The starting design was a 125-residue nanobody (VHH) set against a gammaproteobacterial protein containing an outer membrane protein assembly factor BamE domain. It lay across the target's strands and neighbouring loops, using CDR2, CDR3 and part of its framework. All structures and effects on binding described here were computed rather than measured.

Target sequence: MKTKLAIIALSALALTACSKLTKENYDKLEMGMTQDEVEAILGSADNCGKTMGTMACTWGNEDSKHVKIVFMGDKAVTFTYDGLK

Starting binder sequence: EVQLLESGGGEVQPGGSLRLSCAASGFISNFALSSWYRQAPGKQREWVSTILSGDFTVYAESVKGRFTISRDNAKNTLYLQMSSLRAEDTAVYYCAKLGSDNPFPPDIDNLDLYWGQGTLVTVKP

This is the structural model for those sequences.
């Protein structure tokens, strides 16, 4: 039956998804890292906004696992997370 | 409650220097995660410089090489040494302190930011 094989193949593709948003990767973050250095660890930020000449970026989703980082002068200065494993 | 009071503002010629001070009273352990902001007439308040734990400093590109942030924790005082001042540096300067000395706070969205009342710096044209 072709339908069952297609369903099994779609399920196998879902198992290849990986997230860089882990507690292990969060623990590698250091004050003073550039955004490029942070993104090498966590992947690209999902959302960034500027306020008063500083930038705040979010990885993940506020309703689930996420990391938030504030950058001042392109250097990470504060970090928070929720829901990381 | 933390109270911050800026001083040292005034009028200065282009190319001149000023040192701003921010005295703290209340529940402040040190000036880590402390900043200077400024607001020029008709503009939004903008970040100038921040001092982090270990005396690591960061600066807005517009002031880099001209301004130096520092602190004296024994005096509960934050400083901004300004040199090579320009007309565009004219603003009210504000001291600001995050309510935590921890760069990894449990919740950035609920972290308080304490402000001083400001000190005016005027660089004559």
């Amino acid at each position: 039956m072709k339908t069952k094989l297609a369903i099994i193949a779609l399920s196998a593709l879902a198992l290849t998804a990986c997230s860089k948003l882990t507690k292990e990767n969060y623990d590698k973050l250091e004050m003073g890292m550039t955004q490029d250095e942070v993104e090498a660890i966590l992947g690209s930020a999902d959302n960034c906004g500027k306020t008063m000449g500083t930038m705040a970026c979010t990885w993940g989703n506020e309703d689930s696992k996420h990391v938030k980082i504030v950058f001042m002068g392109d250097k990470a200065v504060t970090f928070t997370y929720d829901g990381l494993k | 409650e933390v109270q911050l009071l800026e001083s040292g503002g005034g009028e200065v010629q282009p190319g001149g220097s000023l040192r701003l001070s921010c005295a703290a009273s209340g529940f402040i352990s040190n000036f880590a995660l402390s900043s200077w902001y400024r607001q020029a007439p008709g503009k939004q308040r903008e970040w100038v410089s921040t001092i982090l734990s270990g005396d690591f400093t960061v600066y807005a590109e517009s002031v880099k090489g001209r301004f130096t942030i520092s602190r004296d924790n024994a005096k509960n005082t934050l400083y901004l040494q300004m040199s090579s001042l320009r007309a565009e540096d004219t603003a009210v300067y504000y001291c600001a302190k995050l309510g935590s000395d921890n760069p990894f706070p449990p919740d950035i969205d609920n972290l308080d930011l304490y402000w001083g009342q400001g000190t005016l710096v005027t660089v004559k044209p």

Numbering ran sequentially along each chain, without an antibody scheme. Framework residues Tyr37, Arg45 and Trp115 gathered around target Met52, whose backbone was hydrogen-bonded to that of binder Trp47. CDR2 rested against target Met31, Gly32, Met72, Lys75 and Val77. In CDR3, Pro103 paired with the backbone of target Phe79, Phe104 met target Tyr26 and Phe79, Ile108 lay on the strands, and Asp109 formed a salt bridge with target Lys68.

The first design combined Y59F and D109N, and was predicted to bind about as well as the start, which remained the working design. Either aromatic residue at 59 only grazed target Gly73. In a shifted pose, Asn109 gave up the salt bridge to target Lys68 but also removed a negative charge near target Glu62, effects that may have cancelled.

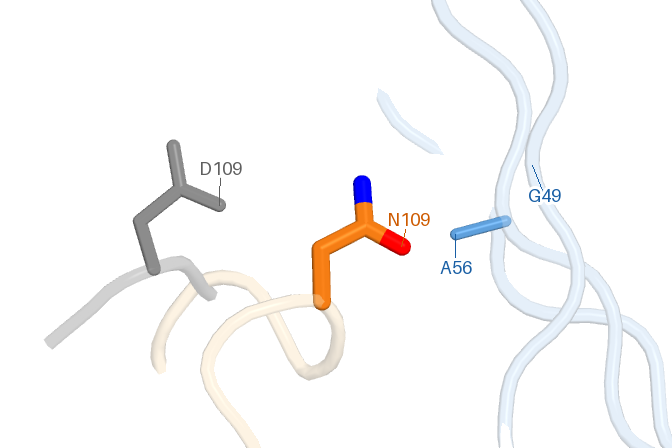
D109N near target Gly49 and Ala56, with the old binder laid onto the new pose, the old side chain in gray, the new in orange and target residues in blue. Throughout, dashed lines are the polar contacts of just the one model drawn; the text goes by what most predictions agree on, which may be fewer bonds.

With T50W and D107E, predicted affinity fell far below that of the working design. Binder Thr50 had rested against target Met72, while Asp107 had only brushed target Thr80. No reliable pose emerged, so the contacts offered no explanation, although tryptophan may have been too bulky for the threonine's space.

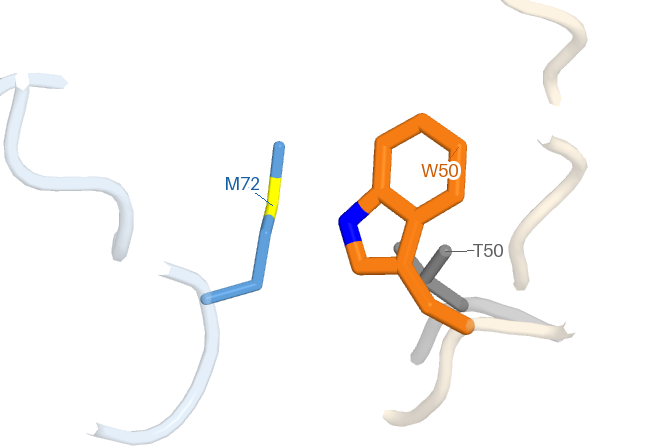
T50W beside target Met72.

The result of F56P with L98T was poorer modelled binding. Binder residue 56 moved from target Gly32 to Met31, and residue 98 lost its faint contact with target Thr78. The pose shifted and made new contacts, but these perhaps did not repay the lost backbone hydrogen bond between binder Trp47 and target Met52.

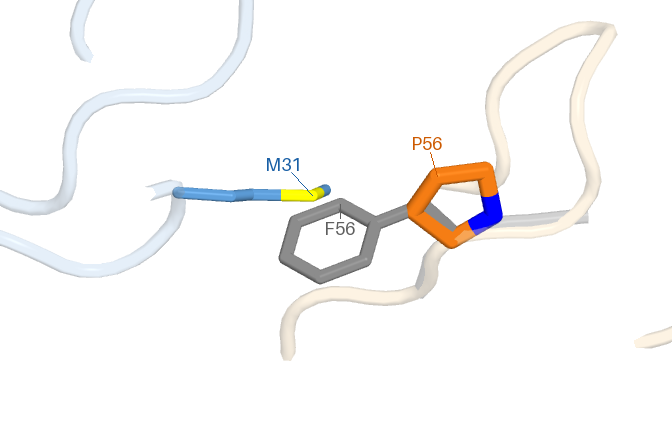
F56P beside target Met31, with the old binder laid onto the new pose.

Once L33F and F56L were introduced, the computed interaction weakened. Binder Phe33 pressed against target Met31 and Val77, where leucine had only skimmed Val77 and Thr78, while Leu56 let go of target Gly32 and scarcely reached Met31. The larger ring at 33 may have driven the accompanying shift in pose, but neither edit was tested alone.

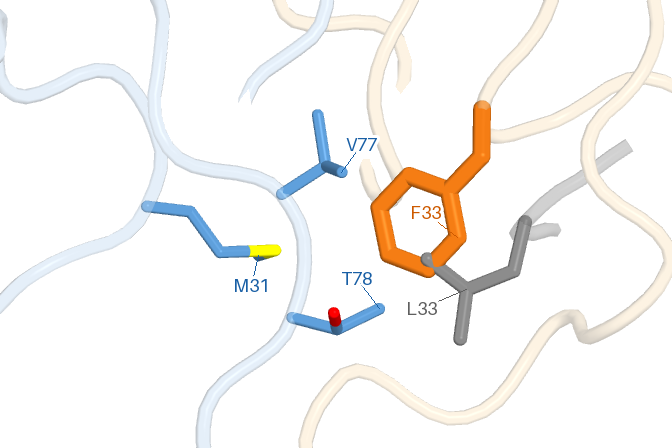
L33F with target Met31, Val77 and Thr78.

The N110P design was predicted to bind better and became the working design. Binder Asn110 had made no lasting contact, whereas proline settled against target Val70; the pose shifted, and binder Ile108 left target Lys68. Proline offers a small nonpolar ring and restricts the backbone, and both properties plausibly suited a loop lying over a strand valine.

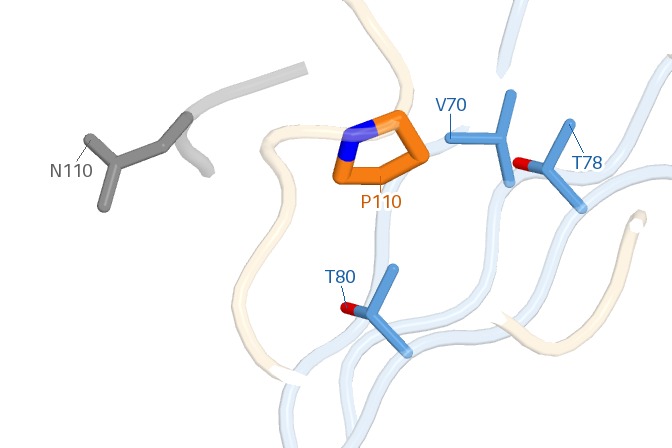
N110P with target Val70, Thr78 and Thr80, the old binder laid onto the new pose.

Relative to that design, G99K with I108G raised the predicted affinity, and both edits were kept. Residue 99 had no stable target contact before or after. Ile108 had by now lost its hold, and the glycine replacing it lightly touched target Lys68 and Thr80. Nearby, binder Pro110 gained a backbone hydrogen bond to target Thr78, and Leu111 reached target Met72. Removing an idle side chain may have let the loop settle, though Lys99 could also have contributed.

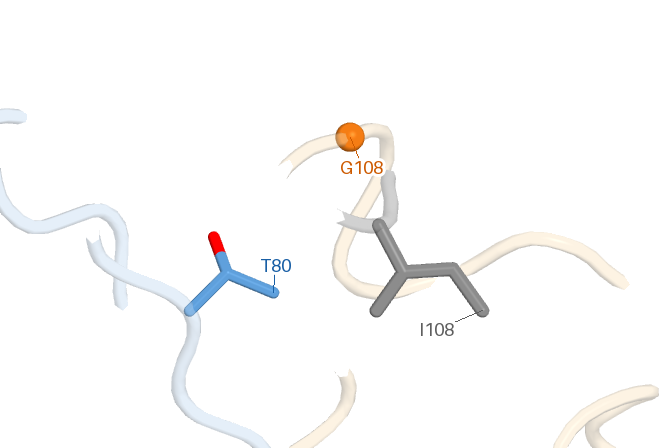
I108G beside target Thr80.

For P110Q with L111V, the outcome was far poorer predicted binding. Binder Pro110 had covered target Lys68, Val70 and Thr80 and bonded to Thr78, but glutamine merely grazed target Thr51. Residue 111 slid from target Val70 and Met72 to Thr54 and Ala56, and binder Trp47 lost its backbone bond to target Met52. The original pair thus appeared to help hold the whole pose.

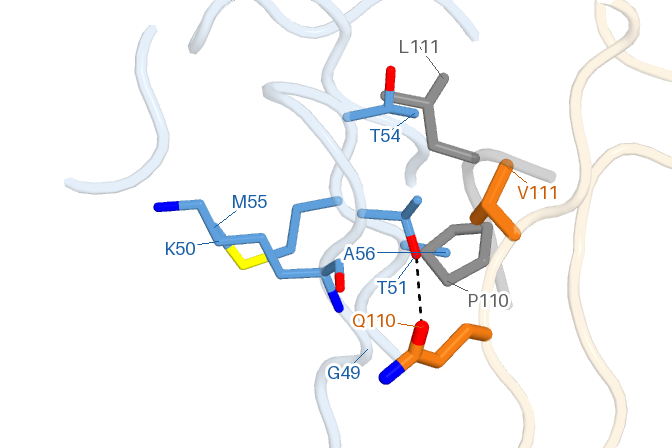
P110Q and L111V near target Thr51, Thr54 and Ala56, with the old binder laid onto the new pose.

When S34M and D107G were introduced, the modelled interaction strengthened, and both were carried forward. Residue 34 made no steady contact in either form. Binder Asp107 had hydrogen-bonded to target His66 but sat against the like charge of target Asp82. Glycine instead paired with the backbone of target Tyr81, and binder Gly108 gained a backbone bond to target Thr80. Binder Leu98 and Pro110 closed onto target Thr78, while Arg45 and Leu111 released target Met52 and Met72, respectively. Relief of repulsion and closer backbone pairing were plausible causes, although D107G was not isolated.

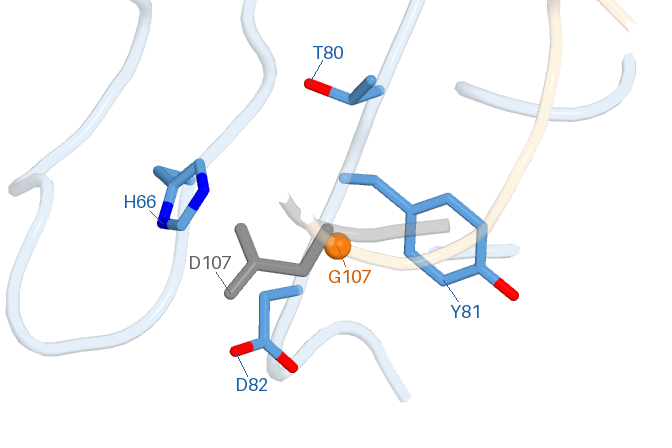
D107G with target His66, Thr80, Tyr81 and Asp82.

The Y59N design was expected to bind about as well as the working design and was not retained. Binder Tyr59 had only brushed target Gly73, so asparagine had little contact to lose. Elsewhere, a backbone bond between binder Pro103 and target Phe79 gave way to one between binder Pro105 and target Tyr81.

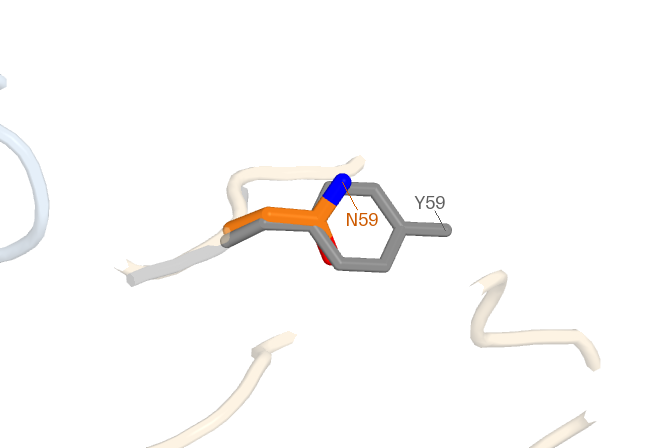
Y59N, with no target residue close enough to be drawn.

Together, F56N and P105A left predicted affinity roughly level, and neither was kept. Asn56 abandoned the phenylalanine's packing against target Met31, Gly32 and Val77, while Ala105 only skimmed the region around target Thr80, where proline had rested. The ring at 56 therefore seemed dispensable, which cautioned against blaming its removal alone for the earlier setbacks.

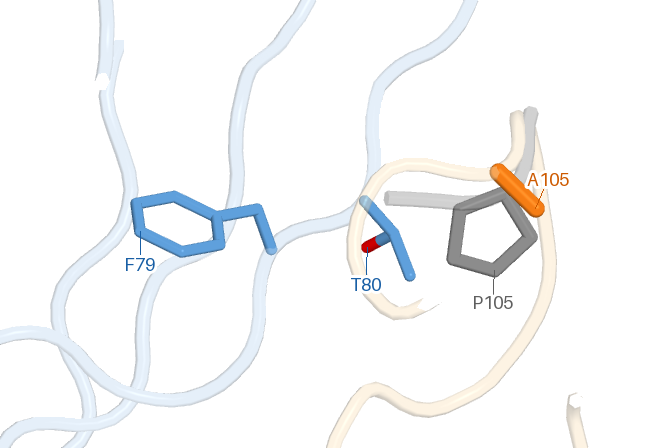
P105A with target Phe79 and Thr80.

The net effect of V58Q and L111W was far poorer computed binding. Gln58 still lay against target Lys75, as valine had. Trp111 kept the leucine's contact with target Val70 and spread onto Thr51, Met52 and Thr54, but binder Pro110 lost both its packing and its hydrogen bond at target Thr78. The indole may have won its extra surface by dislodging its neighbour.

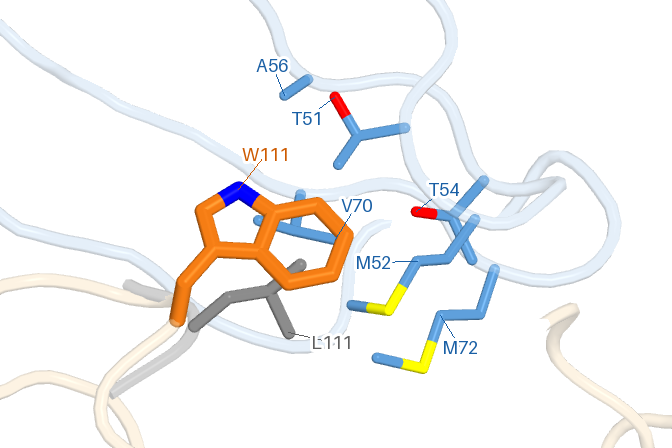
L111W among target Thr51, Met52, Thr54, Ala56, Val70 and Met72.

After L52I and P106L were introduced, the predicted interaction persisted largely unaltered, and the working design stood. Ile52 met target Met31 just as leucine had, and Leu106 kept the proline's contact with target Tyr81 while extending to Asp82. Both positions appeared to tolerate another aliphatic side chain.

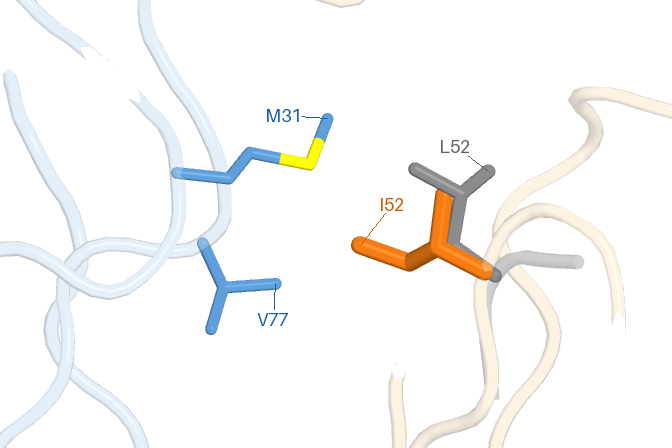
L52I with target Met31 and Val77.

The design carrying F104L and D109I was predicted to bind worse. Binder Phe104 had spanned target Tyr26, Leu29 and Phe79, of which leucine reached only Phe79, while residue 109 grazed target Thr80 in either form. Binder Gly108 also lost its bond to target Thr80, and Pro110 its packing against target Thr78 and Thr80. The cost could have come from either part of the loop.

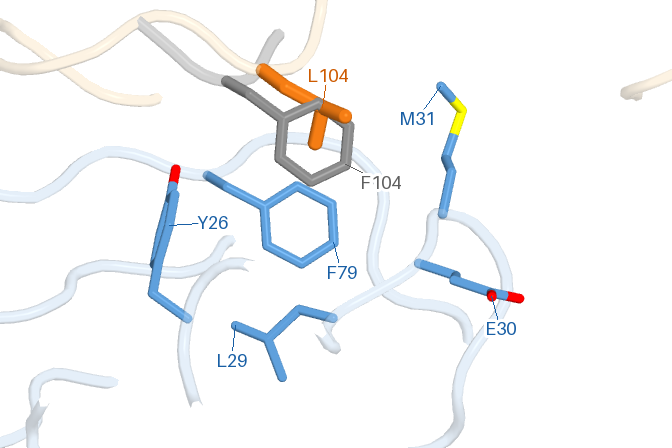
F104L with target Tyr26, Leu29, Met31 and Phe79.

With P103G and F104Y, modelled affinity was neither clearly raised nor lowered, and the edits were set aside. Gly103 lost the proline's packing against target Met31 and its backbone bond to Phe79, and Tyr104 held none of the phenylalanine's contacts steadily. The contacts did not explain this tolerance. It did suggest that the preceding design had suffered more from disturbance around binder residues 108 to 110 than from lost packing at 104.

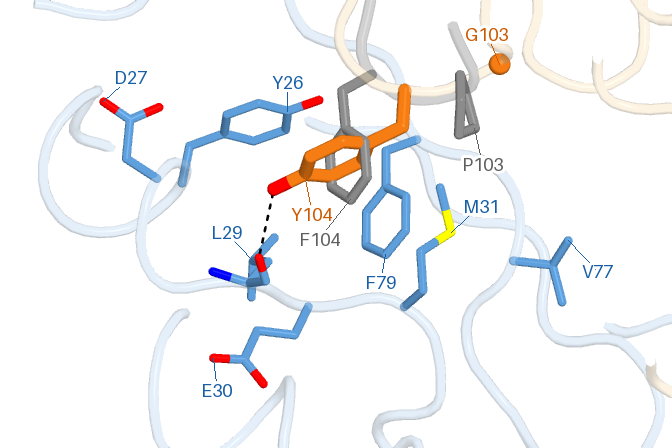
P103G and F104Y near target Tyr26, Leu29, Met31 and Phe79.

Pairing P110D with L111V gave far poorer predicted binding. Asp110 kept only a faint contact with target Lys68, forming no salt bridge and losing the proline's packing and its bond to target Thr78. The shorter Val111 scarcely reached target Val70. A carboxylate probably suited this partly nonpolar patch badly, but both replacements of Pro110 came with L111V, so their costs could not be separated.

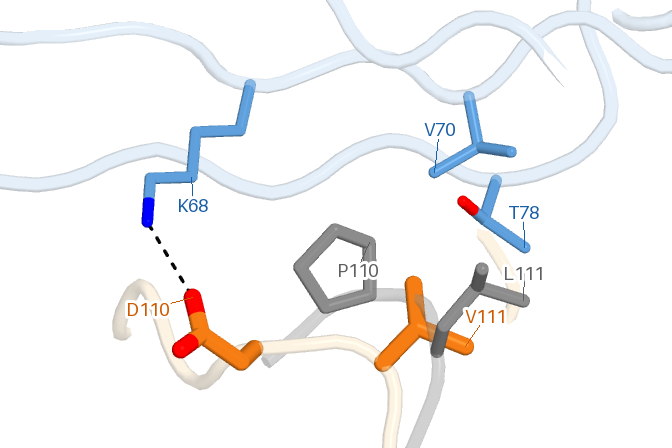
P110D and L111V with target Lys68, Val70 and Thr78, the old binder laid onto the new pose.

Once Y59R and P106V were introduced, the computed interaction remained about the same, and neither edit was adopted. Arg59, like tyrosine, only brushed target Gly73, and Val106 took the proline's place against target Tyr81. This fitted a peripheral role for position 59 and a permissive nonpolar contact at 106.

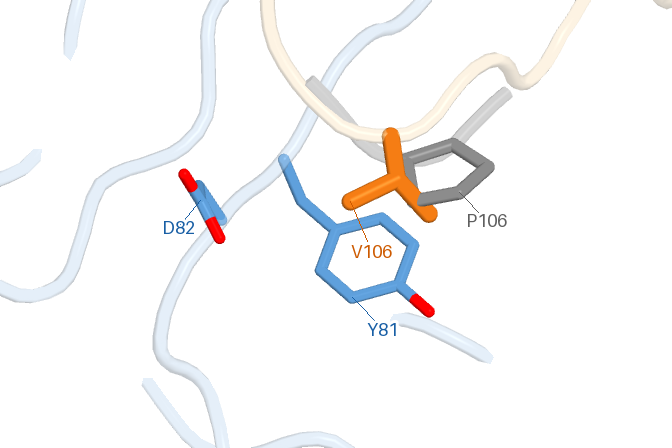
P106V with target Tyr81 and Asp82.

The best design overall carried S34M, G99K, D107G, I108G and N110P. It was predicted to bind far better than the start, with a confidently modelled interface.

Final binder sequence: EVQLLESGGGEVQPGGSLRLSCAASGFISNFALMSWYRQAPGKQREWVSTILSGDFTVYAESVKGRFTISRDNAKNTLYLQMSSLRAEDTAVYYCAKLKSDNPFPPGGDPLDLYWGQGTLVTVKP

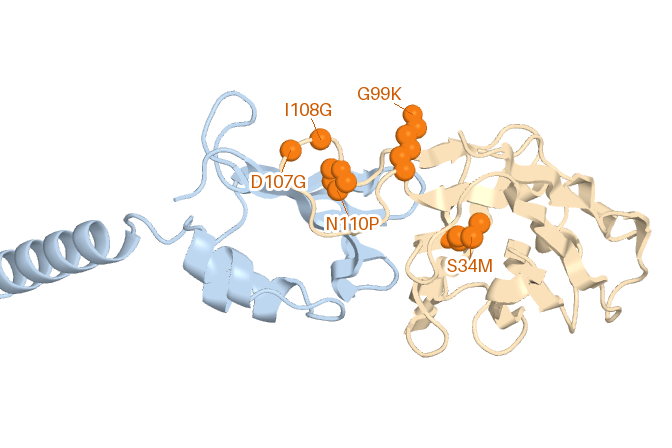
The whole final complex, with the target in pale blue, the binder in pale orange and side chains that differ from the start as orange spheres.

Against this target, the predictions favored a CDR3 lying close along the strands. The clearest preference was for proline at binder position 110, covering target Lys68, Val70, Thr78 and Thr80, accompanied by a medium-sized leucine at 111 against target Val70. Glycines at 107 and 108, each introduced with another edit, offered backbone hydrogen bonds to target Tyr81 and Thr80. Framework aromatics Tyr37, Trp47 and Trp115 held the target's Met52 loop, though they were never varied. Binder positions 52 and 106 accepted other aliphatic residues, and 59 accepted aromatic, polar and charged ones. The predictions disfavored designs with bulky aromatics at 33, 50 or 111, or with a polar residue at 110 alongside a shortened one at 111. They also argued for keeping acidic side chains away from target Asp82, and for avoiding edits that lift binder Pro110 off target Thr78.